The starting design was an 89-residue minibinder set against the phosphocarrier protein HPr from Actinomycetota. Every structure and binding effect described here was computed, and however plausible, none was measured.

Target sequence: MKEFRSVVAAAVGLHARPAALFASTAKGSGNTVRLSKIVDGAPTTPVDGASVLRVMTLGVKCGDEVLVTVEGETEEETSAKLQEIVESNDH

Starting binder: SEERRRELEKVVRFLRILLERAKRDGDPSKYRGIIARILEEPYPDNDVGDMTRGLLGELLDNAENVDAEEFVRSLREILRLFERRLAAQ

The binder faced the target with helices 3 and 4. Its M51, L55, I78 and L81 covered a largely nonpolar patch formed by target V52, L53, M56 and T57. Binder E58 hydrogen-bonded to target S51 and the backbone of V52 and L53. Around the edge, binder D45 and D50 formed salt bridges with target R17, D61 with K27, and E77 with R54. Each mutant was built on the best design so far, the incumbent, and compared with it.

M51W enlarged a helix 3 methionine that rested on target M56. Predicted binding showed a loss relative to the incumbent. The tryptophan reached target A16 as well as M56, but binder N46 lost its backbone hydrogen bond to target R17, and binder L81 came off M56. The bulky ring may have displaced its neighbors.

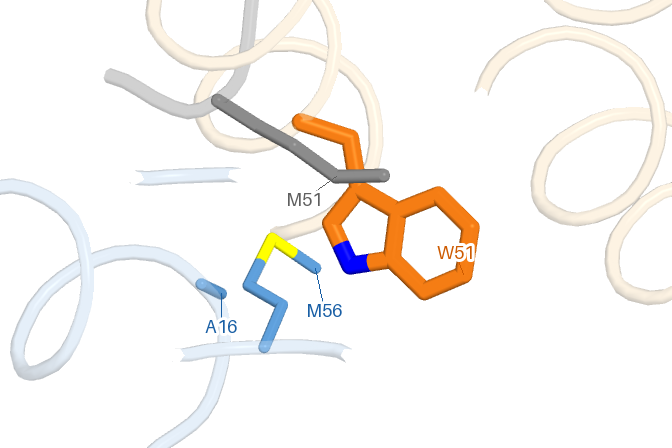
M51W beside target A16 and M56, with the old side chain gray, the new one orange and target residues blue. In every panel, a dashed line is a polar contact in that particular model; the text counts only contacts that most of the models share.

M51Y/D61P changed the same methionine and the helix 3 aspartate paired with target K27. The pair was worth a look because it sharply impaired predicted binding. No reliable bound arrangement emerged. Proline removes the charge and tends to disrupt helices, though the tyrosine could also have been responsible.

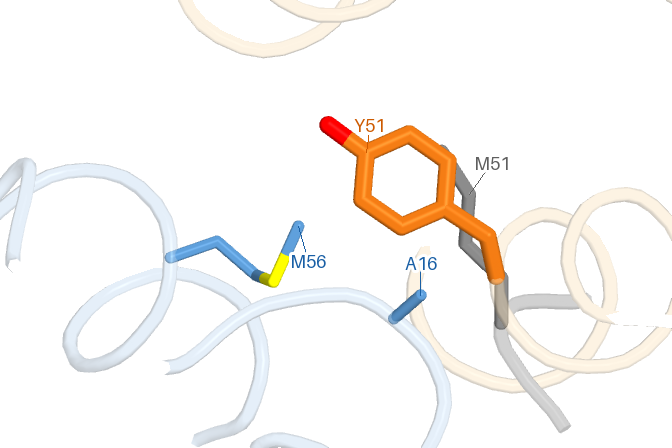
M51Y near target A16 and M56.

D50G removed a helix 3 side chain that lay against target R17 and formed a salt bridge with it. My read was a probable loss in modelled affinity. Glycine only grazed target A20, while binder M51 gained contact with target A16. That gain apparently could not replace the charge pair, and glycine may also have loosened the helix.

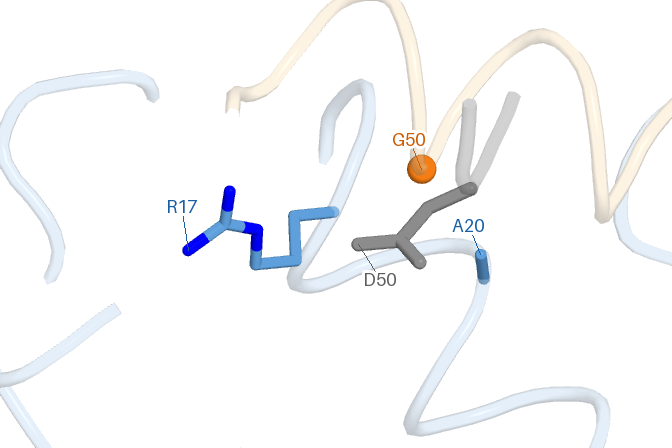
D50G with target R17 and A20.

N46D/G54N altered the loop residue with a backbone hydrogen bond to target R17 and a helix 3 glycine that brushed target V52. Computed binding fell below the incumbent's. N54 settled against V52, but D46 hardly reached R17. The missing hydrogen bond or a polar amide against a nonpolar surface could explain the loss.

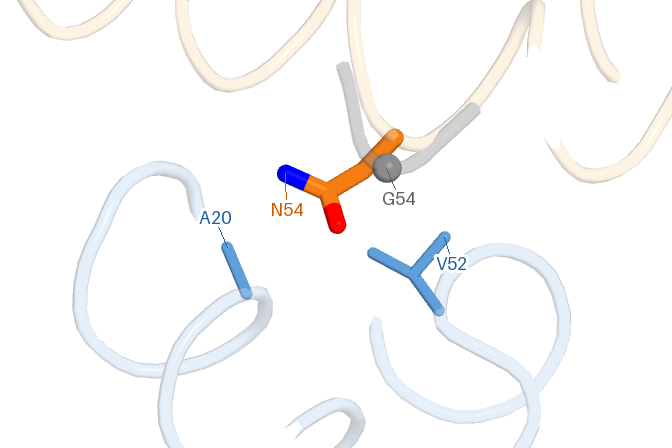
G54N with target A20 and V52.

L55I/E58Q changed the helix 3 leucine on target V52 and L53, along with the glutamate bonded to target S51 and the adjoining backbone. These conservative substitutions merited attention because they greatly weakened predicted binding. The binder could not be placed with confidence. Glutamine lacks the negative charge that suits backbone NH groups, and isoleucine branches closer to the helix than leucine, so either might have spoiled the fit.

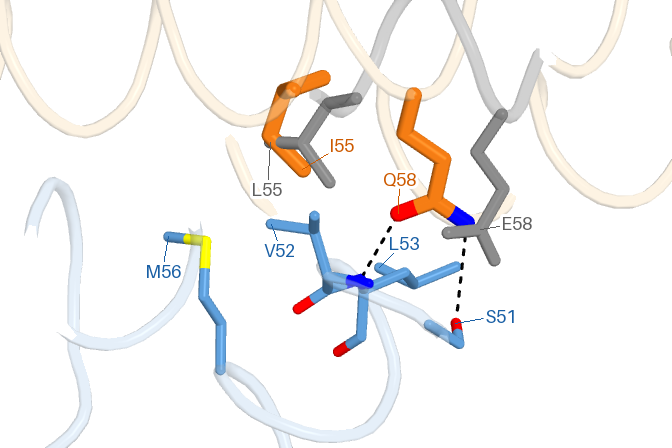
E58Q and L55I facing target S51, V52, L53 and M56.

E58L/I78V replaced that hydrogen-bonding glutamate and shortened a helix 4 isoleucine touching target L53. I read the prediction as a large loss in affinity. There was no dependable complex to inspect, but leucine cannot make the glutamate's hydrogen bonds, and valine may have left a gap beside L53.

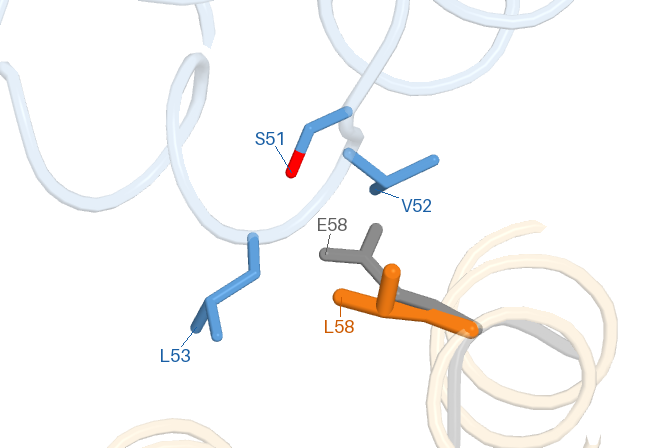
E58L laid onto the earlier design's pose, with target S51, V52 and L53.

G54I/E77L replaced the glycine skimming target V52 and the helix 4 glutamate that contacted target L53 and paired with R54. Predicted binding showed a gain, and this mutant became the incumbent. I54 nestled against target A16, A20 and V52, while L77 kept the L53 contact without the salt bridge. The binder shifted: its E58 gained packing on V52, while its N46, M51 and L55 lost their respective holds on target R17, M56 and V52. Filling the space above the glycine with a nonpolar group is an appealing explanation, although the two substitutions were not tested separately.

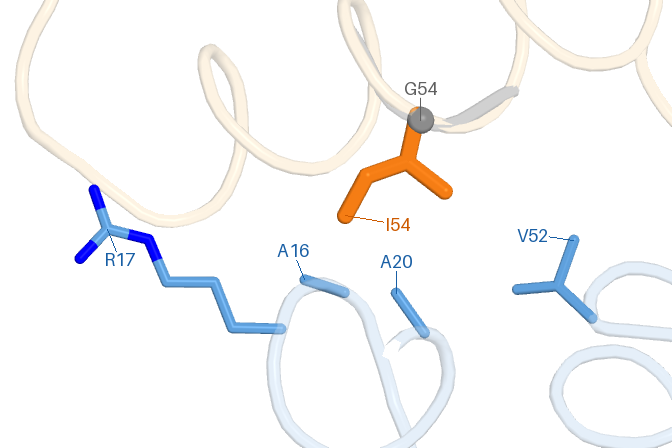
G54I with target A16, R17, A20 and V52, the old binder laid onto the new pose.

D47L/L55V changed a helix 3 aspartate at the fringe of target A16 and the leucine that now leaned on target M56. The mutant was instructive because it impaired modelled binding. L47 reached target V12, and V55 sat on L53. Binder M51 and E58 gained packing, and L77 moved from target L53 to R54. The new contacts do not readily explain a loss, though the shorter valine may have fitted less well.

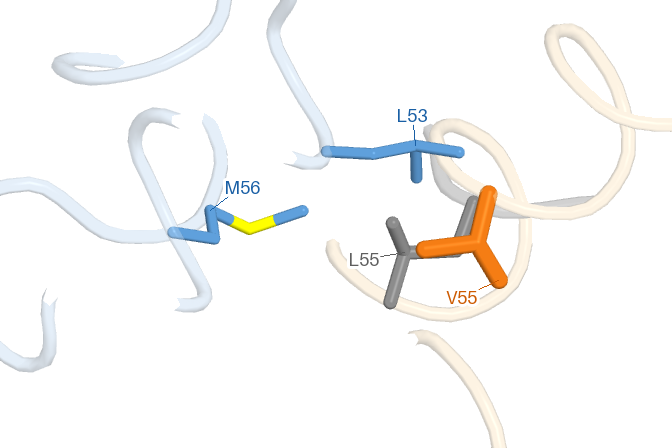
L55V beside target L53 and M56.

E58M/R84S exchanged the glutamate lying against target V52 and a helix 4 arginine that scarcely met target T57. My reading was a probable steep drop in computed affinity. M58 contacted target V52 and L53, while S84 had no lasting partner. Nonpolar packing seemed a poor replacement for the carboxylate, though losing the arginine may have contributed.

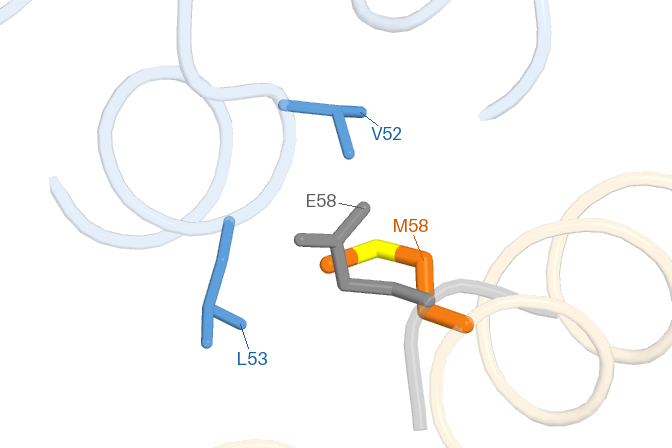
E58M beside target V52 and L53.

I54M/L55Y changed the isoleucine on target A16, A20 and V52 and the leucine on target M56. Predicted binding came out far below the incumbent's, with no trustworthy placement of the binder. A longer chain and an aromatic ring side by side may have overcrowded the center of the interface.

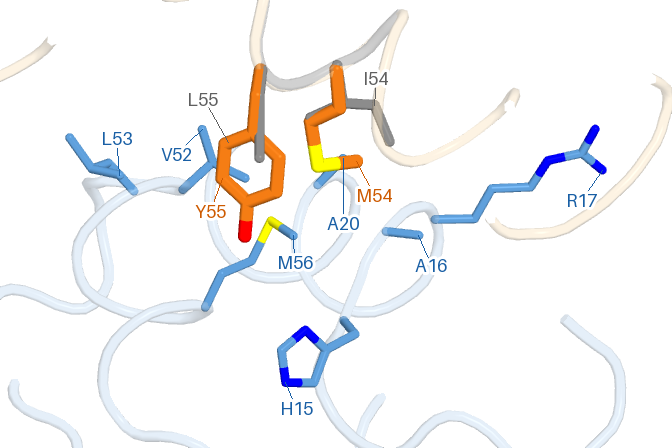
I54M and L55Y laid onto the earlier design's pose, with target residues including A16, A20, V52 and M56.

E58N/L81I altered the glutamate on target V52 and a helix 4 leucine on target M56. It deserved a look because it reduced expected binding. N58 made only glancing contact with target V52 and L53. I81 touched target M56 and T57, and binder R84 gained a hydrogen bond to the T57 backbone. These additions perhaps failed to offset a shorter, uncharged residue at 58.

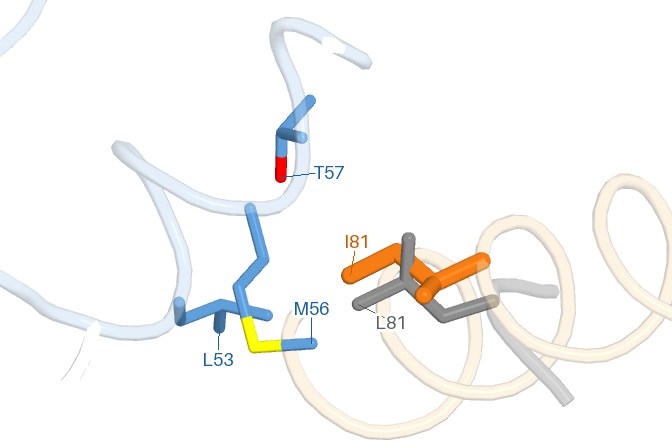
L81I with target L53, M56 and T57.

D45V/E58R replaced the loop aspartate paired with target R17 and, again, the glutamate against target V52. I took the prediction to mean a large loss in affinity. No convincing complex formed. Removing one acid and reversing another's charge probably clashed with a surface bearing target R17, K27 and R54.

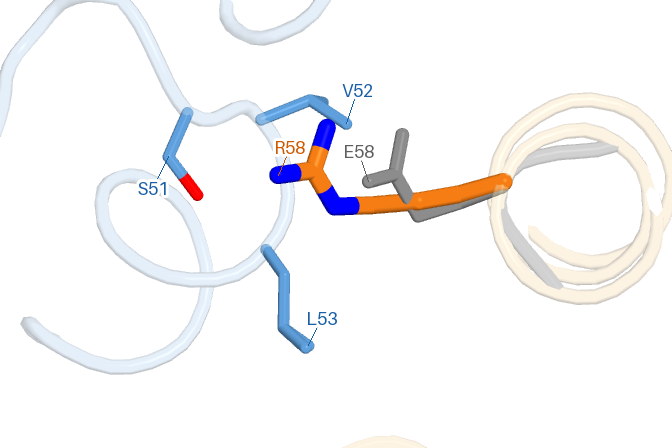
E58R laid onto the earlier design's pose, with target S51, V52 and L53.

D47M/M51V changed two lightly engaged residues, both brushing target A16 and the methionine also M56. The computed result was a large loss of binding relative to the incumbent. Yet M47 packed against target V12 and A16, and V51 against A16 and M56. The contacts left this result unexplained.

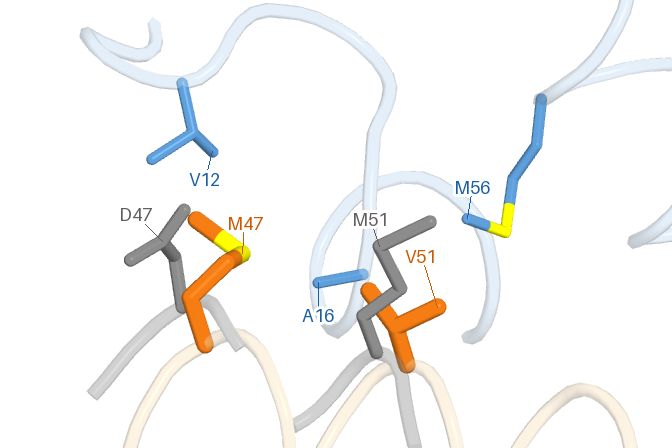
M51V and D47M with target V12, A16 and M56.

D50R/I54E replaced an aspartate paired with target R17 and the isoleucine seated on target A16, A20 and V52. The combination was notable because it severely impaired predicted binding. Its position on the target was uncertain. Arginine would plausibly repel R17, and glutamate would pay to shed water at a nonpolar site.

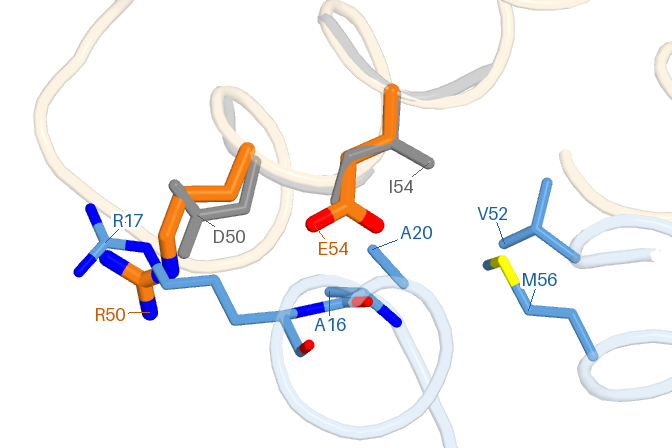
I54E and D50R laid onto the earlier design's pose, with target A16, R17, A20, V52 and M56.

R4E reversed a charge on helix 1, where the arginine had no stable contact with the target. My read was a probable gain in modelled affinity, and the substitution joined G54I/E77L in the incumbent. E4 also stayed clear of the target, although binder D47 gained a hydrogen bond to target H15. No direct contact explained the gain, but a more negative binder may better suit this basic site.

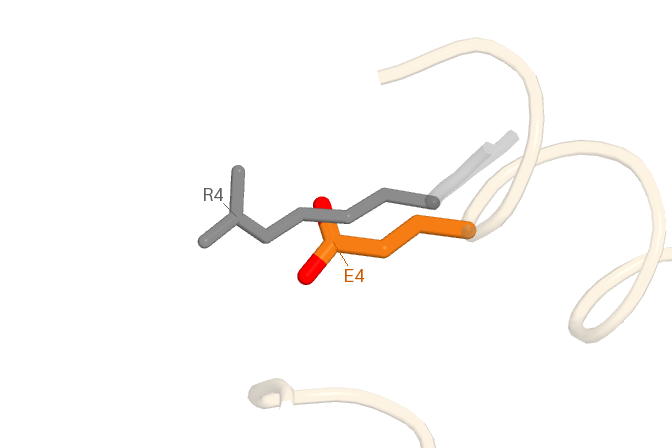
R4E, with no target residue near enough to be drawn.

E7D/I78M changed a helix 1 glutamate with no regular target partner and the isoleucine on target L53. Predicted binding rose above the incumbent's, and both substitutions were carried forward. D7 remained off the interface and M78 stayed on L53. Binder M51, I54 and L55 gained packing on target M56, R17 and L53, respectively. Flexible methionine may have let the helices settle more closely, though a contribution from D7 cannot be excluded.

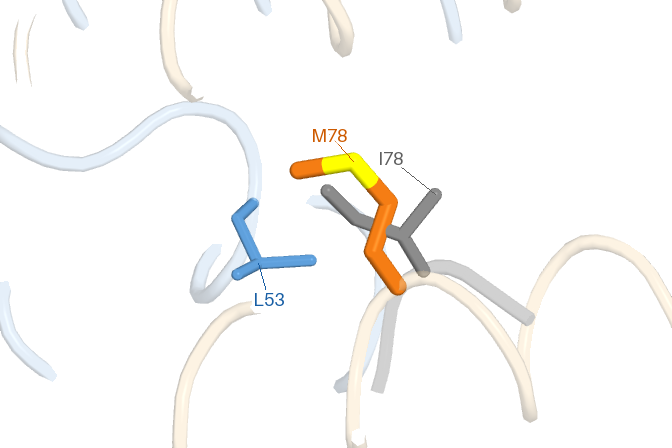
I78M beside target L53.

I54G/L77E restored two starting residues, removing the isoleucine on target A16, R17, A20 and V52 and the leucine on target L53 and R54. The reversal was worth examining because it weakened predicted binding. E77 recovered its salt bridge to R54, but G54 only skimmed V52, and among other rearrangements binder D47 and M51 lost contact with target H15. This suggested again that the nonpolar pair was worth more than that salt bridge.

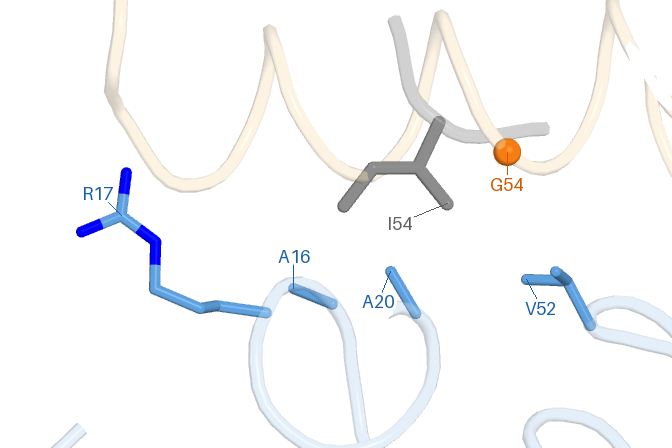
I54G with target A16, R17, A20 and V52.

The best design overall carried R4E/E7D/G54I/E77L/I78M. It was predicted to bind far better than the starting design, and its interface was modelled with confidence.

Final binder: SEEERRDLEKVVRFLRILLERAKRDGDPSKYRGIIARILEEPYPDNDVGDMTRILLGELLDNAENVDAEEFVRSLRLMLRLFERRLAAQ

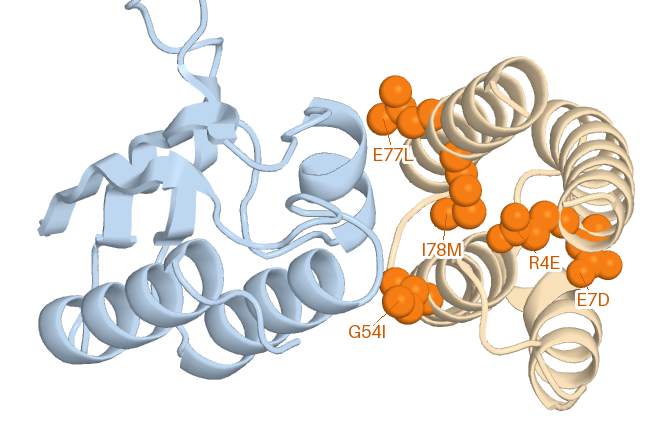
The whole final complex, with the target pale blue, the binder pale orange and side chains that differ from the start as orange spheres.

For this target, the predictions favored a nonpolar center with acidic residues around it. Binder I54 covered target A16, A20 and V52, while M51, L55, L77, M78 and L81 spread over target L53, M56 and T57. Aliphatic side chains and methionine suited these positions, with the evidence for I54 and L77 applying to them as a pair. At the rim, binder D45 and D50 paired with target R17, D61 with K27 and E70 with R54, and binder D47 hydrogen-bonded to target H15. Position 58 appeared to need glutamate, which bonded to target S51 and the backbone of V52 and L53. Every mutant replacing it fared worse, although each carried a second substitution. Away from the interface, glutamate was preferred to arginine at binder position 4.

The predictions disfavored tryptophan at binder position 51 and glycine at 50. With less certainty, since the substitutions came in pairs, they also argued against tyrosine or valine at 51, replacing leucine at 55, polar residues at 54, nonpolar residues at 45 or 47, positive charge at 50 or 58, and proline in helix 3. Added packing alone was a poor guide, as several mutants gained contacts and still lost predicted affinity.